Engineer: The target is a Bacillota protein annotated as containing a sensor histidine kinase NatK C-terminal domain, and this may be just one domain of it: MIDQKIDSIVREMNHLGVIISFNGSFTQKIIEEIGEAIKNYIEQDKTEDMDEKKSYDIFSIYIEQSQNIKNYFYKKVTYNKESEFVKLAFESIIVIGKENNHYYVCSGNIIDNVDIKELKEKIEYVNSQDKVQLRKCYKEKLKNSRNNDLGAGLGLIDMARKSSGLLKYSFIERDENHSFFILRVSI

The starting design is a 64-residue minibinder: LTESQIKMALSHVKQFGDHVYAQLHGLLSDGDATLDDIDAFFDYAAKEFKKVKKGIKAEIRATS

Co-folded model of the target and the binder:
């Protein structure tokens, strides 16, 4: 029962530094409303480790991760007609918090196992680059989009160049067709 | 359009604008952006806005 668990939930969330979390299916309105809440909450953080750039970076990373979740399920359900993903979309989560003086944005969503290899390779690619290389890659991706060369990864490159470390990720097997994908970006 | 459809469409546009602003702020804050980088950024943003338009149309069709 939730009333029997709420005290332990709050203690665990405080221990993890959670500021805002959402679990459910990601709609456009939800993404926007949570984004406004993030801006307002972070603007109230008066610590010396918060500045205007960090505030914009947290917001940008939140938008990127939440849009990736929404678009993944939209493609599966609407374009690919894989109706099982309607219910699976409700197992999605995003958490914005602060841990050890670093803000983080951590997302989780169900992924089709056939999509794991490509996604893992893209994350490992950006993790192999230093910040100078990531800024160069970002600019090159912007320029290549002019020619309809929209290789996946501009969002990953942007998150990686803003991150204070490597993008942390994992895949937790749920069944032979599905896993739970976790992505953590720290700033 | 219904009130719900209008609110949905406006939400897409607002989120697009806020995200573009944050991305441009990041590009300019790096300090090494050239005029060509600014051109490339707005060309990219224009393509992304076309996707927003297509997405809104698709959602309206789905709710009509």
């Amino acid at each position: 029962m939730i009333d029997q668990k709420i005290d332990s939930i709050v203690r665990e969330m405080n221990h993890l530094g959670v500021i805002i979390s959402f679990n459910g299916s990601f709609t456009q309105k939800i993404i926007e409303e949570i984004g406004e809440a993030i801006k307002n909450y972070i603007e109230q953080d008066k610590t010396e480790d918060m500045d205007e750039k960090k505030s914009y970076d947290i917001f940008s990373i939140y938008i990127e991760q939440s849009q990736n979740i929404k678009n993944y399920f939209y493609k599966k359900v609407t374009y690919n007609k894989e109706s099982e993903f309607v219910k699976l979309a409700f197992e999605s989560i995003i958490v914005i918090g602060k841990e050890n003086n670093h803000y983080y944005v951590c997302s989780g969503n169900i992924i089709d196992n056939v999509d794991i290899k490509e996604l893992k390779e893209k994350i490992e690619y950006v993790n192999s680059q230093d910040k100078v290389q990531l800024r160069k890659c970002y600019k090159e991706k912007l320029k290549n989009s002019r020619n309809n060369d929209l290789g996946a990864g501009l969002g990953l490159i942007d998150m990686a160049r803003k991150s204070s470390g490597l993008l942390k990720y994992s895949f937790i097997e749920r069944d032979e067709n599905h896993s739970f994908f976790i992505l953590r970006v720290s700033i | 359009l219904t009130e719900s459809q209008i609110k949905m469409a406006l939400s897409h546009v607002k989120q697009f604008g806020d995200h573009v602003y944050a991305q441009l702020h990041g590009l300019l804050s790096d300090g090494d952006a050239t005029l060509d980088d600014i051109d490339a950024f707005f060309d990219y943003a224009a393509k992304e806005f076309k996707k927003v338009k297509k997405g809104i149309k698709a959602e309206i069709r789905a709710t009509s």

Where does it sit?

Analyst: Across a mostly helical surface. The binder's first helix runs from the target's Gln28 and Glu32 past Ile63 to Tyr56. Its loop and second helix meet the target's basic Arg135, Lys139, Lys143 and Arg161, and nonpolar Leu142 and Leu154. All structures and outcomes here come from computation, not from measurement.

Engineer: We begin with Q23S/D30Y/D43N. What do those binder residues touch?

Analyst: Gln23, in the first helix, grazes the target's Ser60, Tyr138, Asp158 and Arg161. Asp30, in the loop, meets target Arg135 and forms a salt bridge with Arg161. Asp43, in the second helix, has no consistent partner. The variant is predicted to bind more weakly, and its placement is uncertain. Losing the salt bridge may matter, but the substitutions cannot be separated.

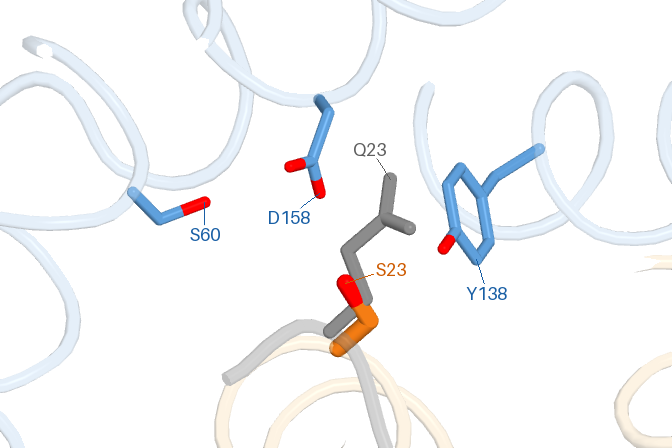
Q23S near target Ser60, Tyr138 and Asp158, with the old side chain gray, the new one orange and target residues blue. Only one of the repeated predictions is pictured each time, with dashes for its possible hydrogen bonds; the discussion ignores those that don't recur across predictions.

Engineer: What about H25W, where the first helix rests against target Lys53 and Tyr56?

Analyst: The modelled interface deteriorates. No reliable binding arrangement emerges, so it is only a guess that tryptophan is too bulky here.

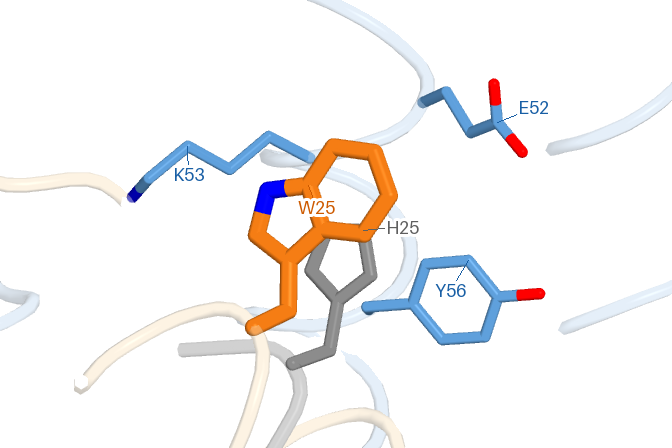
H25W beside target Glu52, Lys53 and Tyr56.

Engineer: And S4E/H12Y/H25Y, all in the first helix?

Analyst: Ser4 has no regular contact, His12 hydrogen-bonds to target Gln28, and His25 lies against target Lys53 and Tyr56. Predicted affinity decreases sharply. The binder's position is too uncertain to trace the loss to any one substitution.

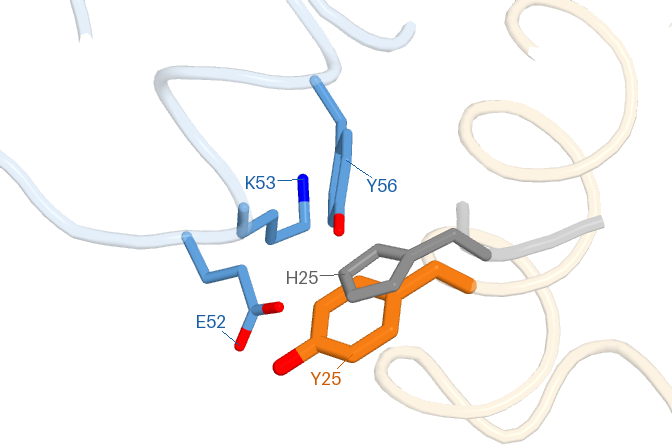
H25Y with target Glu52, Lys53 and Tyr56.

Engineer: Next is H12R, replacing the histidine that touches and hydrogen-bonds to target Gln28.

Analyst: This is predicted to bind much more tightly and becomes the parent, the design that subsequent rounds build on. Arg12 keeps the contact without the hydrogen bond. Binder Leu27 gains contact with target Tyr138, while binder Ser29 leaves target Lys53. A positive charge near target Glu32 may help, though the contacts don't explain so large a gain.

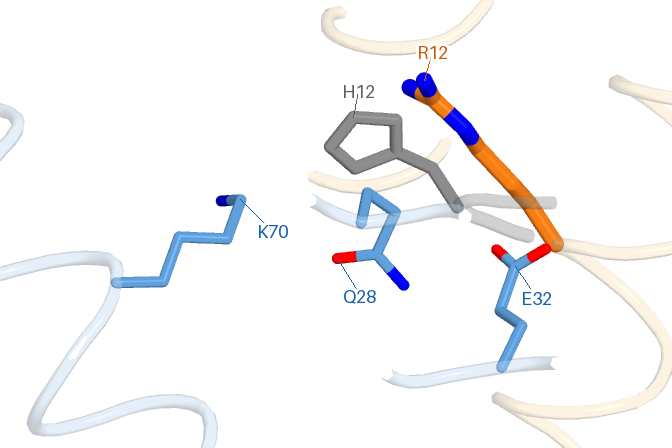
H12R among target Gln28, Glu32 and Lys70.

Engineer: How does Y21V fare? That first-helix tyrosine leans on target Tyr56.

Analyst: The modelled interface improves, and Val21 is carried forward. It still touches target Tyr56. Further along, binder Arg12 now forms a salt bridge with target Glu32, and binder Gln15 gains contact with target Ile31. Perhaps the smaller side chain lets the helix settle more snugly.

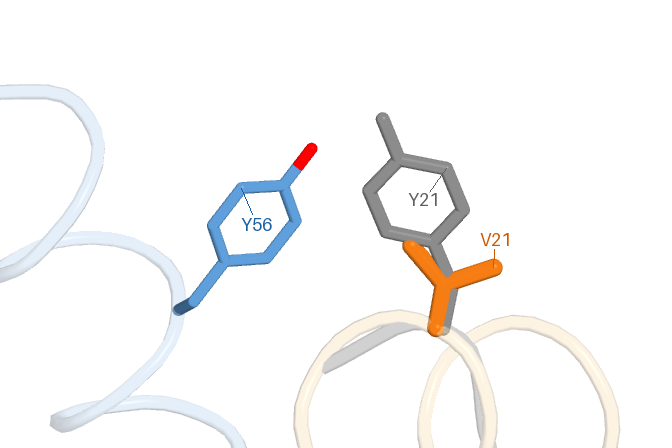
Y21V next to target Tyr56.

Engineer: Then comes Q15R/D37Y/K47A.

Analyst: Gln15, in the first helix, hydrogen-bonds to target Gln28 and the Ile31 backbone, and lies against Ile31, Glu32 and Ile63. In the second helix, Asp37 pairs with target Lys139 and Lys143, and Lys47 brushes target Ser145. The combination is predicted to be strongly deleterious, with no dependable docked structure. Putting a charge beside the isoleucines and removing one beside the lysines could both contribute.

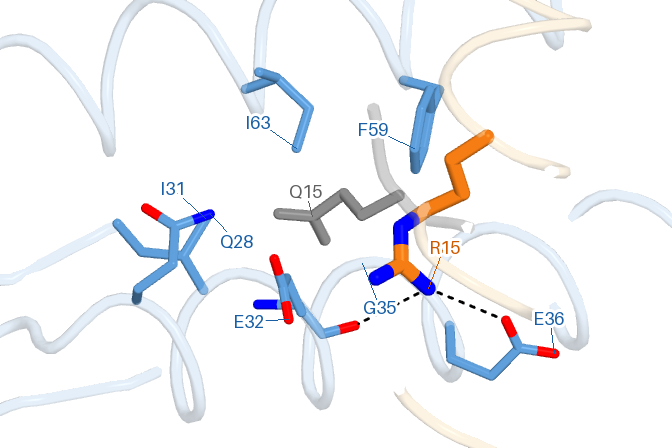
Q15R with target Gln28, Ile31, Glu32, Glu36, Phe59 and Ile63.

Engineer: What happens with G26Y? The glycine, in the first helix, only skims target Arg161.

Analyst: Predicted affinity decreases greatly. Tyr26 contacts target Tyr138 and Arg161 and makes a backbone hydrogen bond to Arg135, and its neighbours gain contacts too. But binder Lys14 loses its salt bridge with target Glu36, and binder Gln15 comes away from target Ile31. The ring may wedge the helix out of position, so local gains cost contacts further away.

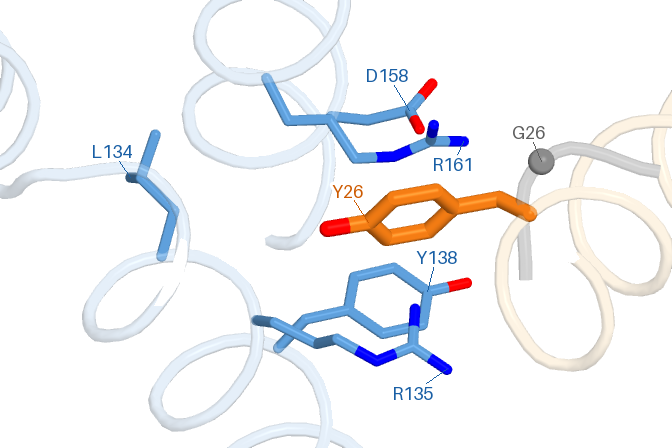
G26Y among target Leu134, Arg135, Tyr138, Asp158 and Arg161.

Engineer: And R12S, where the arginine touches target Gln28 and pairs with Glu32?

Analyst: It is predicted to bind more weakly. Ser12 hydrogen-bonds to target Glu32 but no longer reaches Gln28. A short, neutral side chain apparently cannot replace arginine's length and charge.

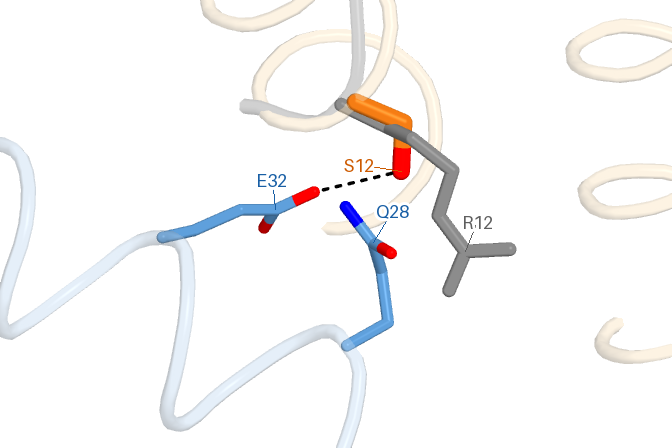
R12S beside target Gln28 and Glu32.

Engineer: What about R12L/D30E/D32H?

Analyst: Arg12 has those same partners. In the loop, Asp30 forms a salt bridge with target Arg161, and Asp32 with target Arg135 and Lys139. The modelled interface deteriorates badly. Glu30 pairs with both arginines, but Leu12 and His32 lose their predecessors' salt bridges, and binder Gln15 leaves target Ile31. Lost charge pairing is a plausible cause, though no substitution is isolated.

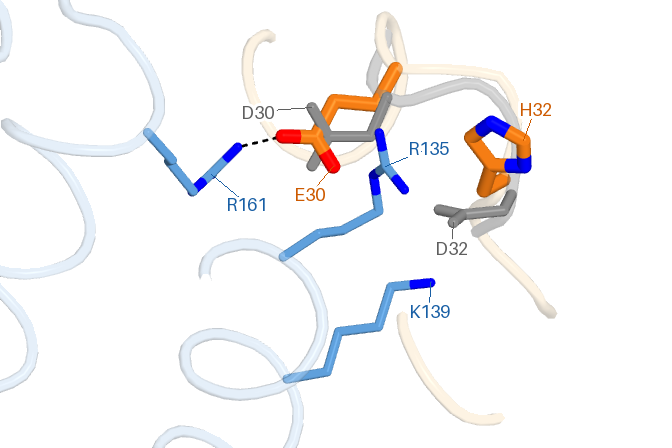
D32H and D30E with target Arg135, Lys139 and Arg161.

Engineer: Now R12E/A33G/A40G.

Analyst: Besides Arg12's contacts with target Gln28 and Glu32, this involves loop residue Ala33, just within reach of target Lys139, and second-helix Ala40, against target Leu142 and Lys143. The variant is predicted to bind far more weakly. Glu12 pairs with target Lys70 instead of Glu32, and Gly40 hardly reaches its neighbours. Charge reversal near target Glu32 and glycine's tendency to loosen helices may each play a part.

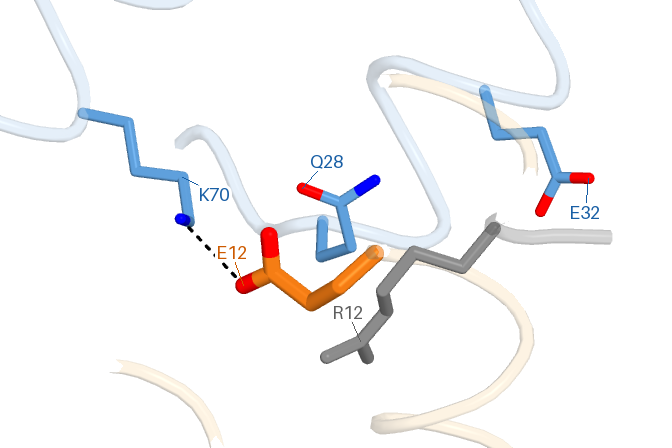
R12E among target Gln28, Glu32 and Lys70.

Engineer: How about Q15F/A33S/K47R?

Analyst: Gln15 lies against target Ile31, Glu32 and Ile63, hydrogen-bonding to Gln28 and the Ile31 backbone. Ala33 and Lys47 have only glancing contact with target Lys139 and Ser145, respectively. Predicted affinity increases, making this the parent. Phe15 gives up the hydrogen bonds but keeps the packing, where a nonpolar ring should suit the isoleucines. Ser33 hydrogen-bonds to target Lys139, and Arg47 to target Ser145 and the Leu142 backbone. Any of them could account for the gain.

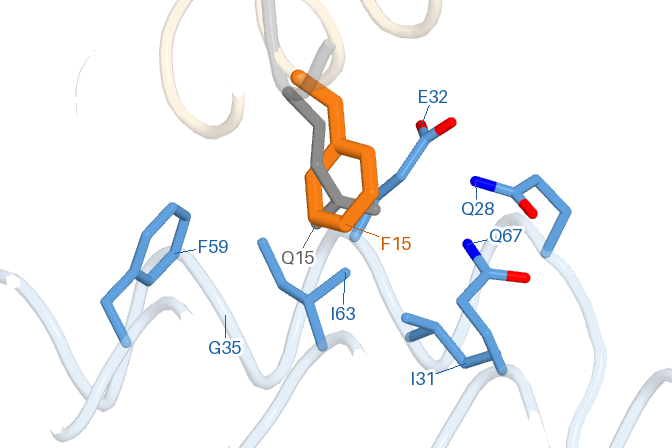
Q15F with target Gln28, Ile31, Glu32, Phe59, Ile63 and Gln67.

Engineer: What does H25Y do alone? The histidine still sits against target Lys53 and Tyr56.

Analyst: It is predicted to be neutral, so the parent stays. Tyr25 keeps those contacts and adds target Glu52 without evident benefit. Tyrosine is tolerated here, which suggests it was not the main problem in S4E/H12Y/H25Y, although the parent has changed since.

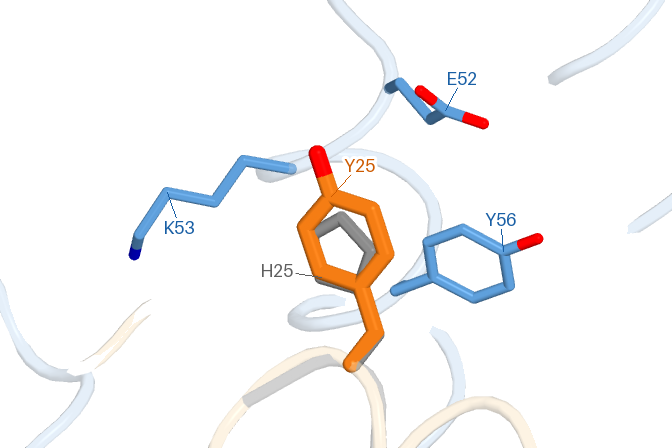
H25Y against target Glu52, Lys53 and Tyr56.

Engineer: And D36E, at the second helix's salt bridge with target Lys143?

Analyst: Predicted affinity is essentially unchanged, and Asp36 is retained. Glu36 makes the same salt bridge, so a flexible lysine seems to accommodate either length.

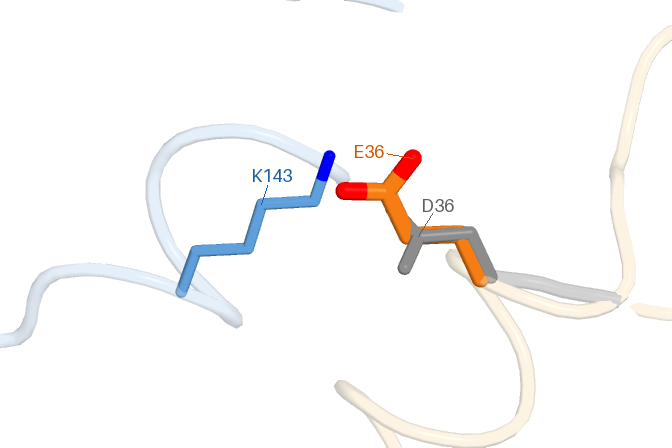
D36E beside target Lys143.

Engineer: Next, V20A. This first-helix valine makes no lasting contact with the target.

Analyst: The modelled interface is about the same, and Val20 stays. Alanine finds no partner either, consistent with a position that contributes little directly.

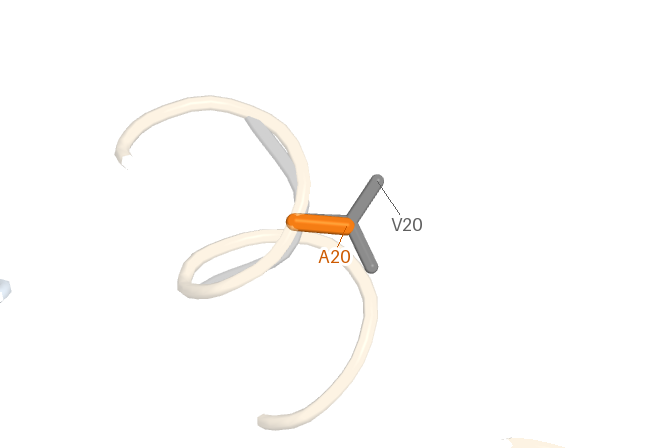
V20A, with no target residue close enough to be drawn.

Engineer: What about G26N, at the glycine on the fringe of target Arg161?

Analyst: The substitution is predicted to be deleterious. Asn26 hydrogen-bonds to target Asp57 and Arg161 and touches Lys162, so the contacts alone don't explain it. Since tyrosine also fared worse, this position may have little room for a side chain.

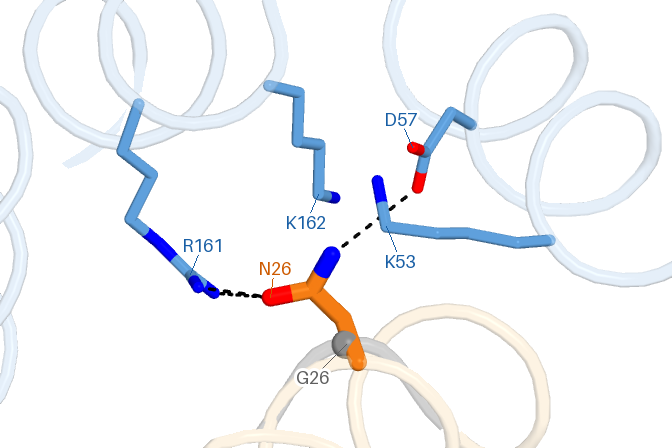
G26N among target Lys53, Asp57, Arg161 and Lys162.

Engineer: And D18Q/Y44D/K51Q?

Analyst: Asp18, in the first helix, pairs with target Lys39 and touches Phe59, though it is also near negatively charged Glu36. In the second helix, Tyr44 covers target Leu142 and Leu154, while Lys51 has no stable contact. Together they are predicted to bind more weakly. Gln18 loses the salt bridge, Asp44 no longer reaches target Leu154, and binder Arg47 loses its bond to the target's backbone. Replacing a ring with a charge beside leucines is one likely cost, and the lost salt bridge another.

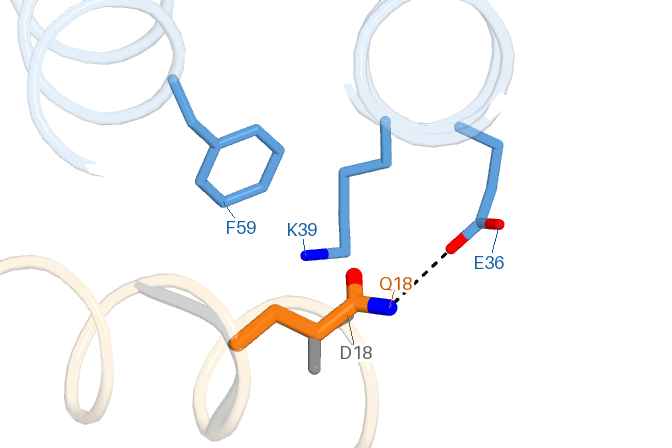
D18Q with target Glu36, Lys39 and Phe59.

Engineer: What happens with A22S/L27F/D30N?

Analyst: In the first helix, Ala22 touches target Tyr56 and Leu27 touches target Lys139, while the loop's Asp30 pairs with target Arg161. Predicted affinity decreases steeply. Ser22 keeps its contact, and Phe27 spreads across target Arg135, Tyr138, Lys139 and Leu142. However, Asn30 loses the salt bridge, and binder Asp32 and Ser33 lose their salt bridge and hydrogen bond to target Lys139. The larger ring and the missing charge may both disturb the loop.

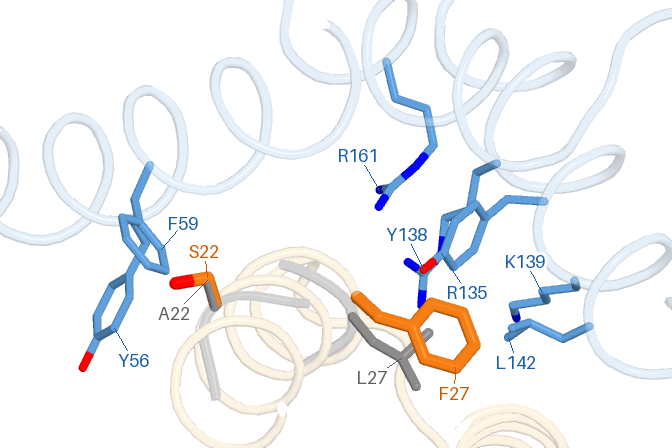
L27F and A22S with target Tyr56, Phe59, Arg135, Tyr138, Lys139, Leu142 and Arg161.

Engineer: Which design comes out best overall?

Analyst: The one carrying H12R/Q15F/Y21V/A33S/K47R. It is predicted to bind much more tightly than the start, and its interface is modelled with confidence. Its sequence is: LTESQIKMALSRVKFFGDHVVAQLHGLLSDGDSTLDDIDAFFDYAAREFKKVKKGIKAEIRATS

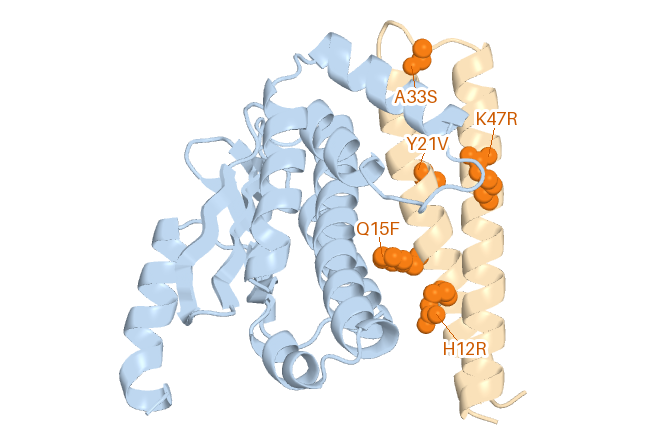
The final complex, with the target pale blue, the binder pale orange and side chains that differ from the start as orange spheres.

Engineer: So what does this target want from a binder?

Analyst: On the binder's first helix, the predictions favor arginine at 12 by target Gln28 and Glu32, compact valine at 21 against target Tyr56, and glycine at 26. These have support from single substitutions. They also favor, as a group, phenylalanine at 15 against target Ile31 and Ile63, with hydrogen bonds from serine at 33 and arginine at 47.

Less directly, they favor acidic binder residues at 30, 32, 36 and 37 facing the target's basic patch, aspartate at 18 by target Lys39, and aromatic rings at 41 and 44 over the target's leucines. There is some freedom at binder positions 20, 25 and 36. The predictions argue against tryptophan at 25, enlarging position 26, and combinations that strip away salt bridges, even when new contacts appear in their place.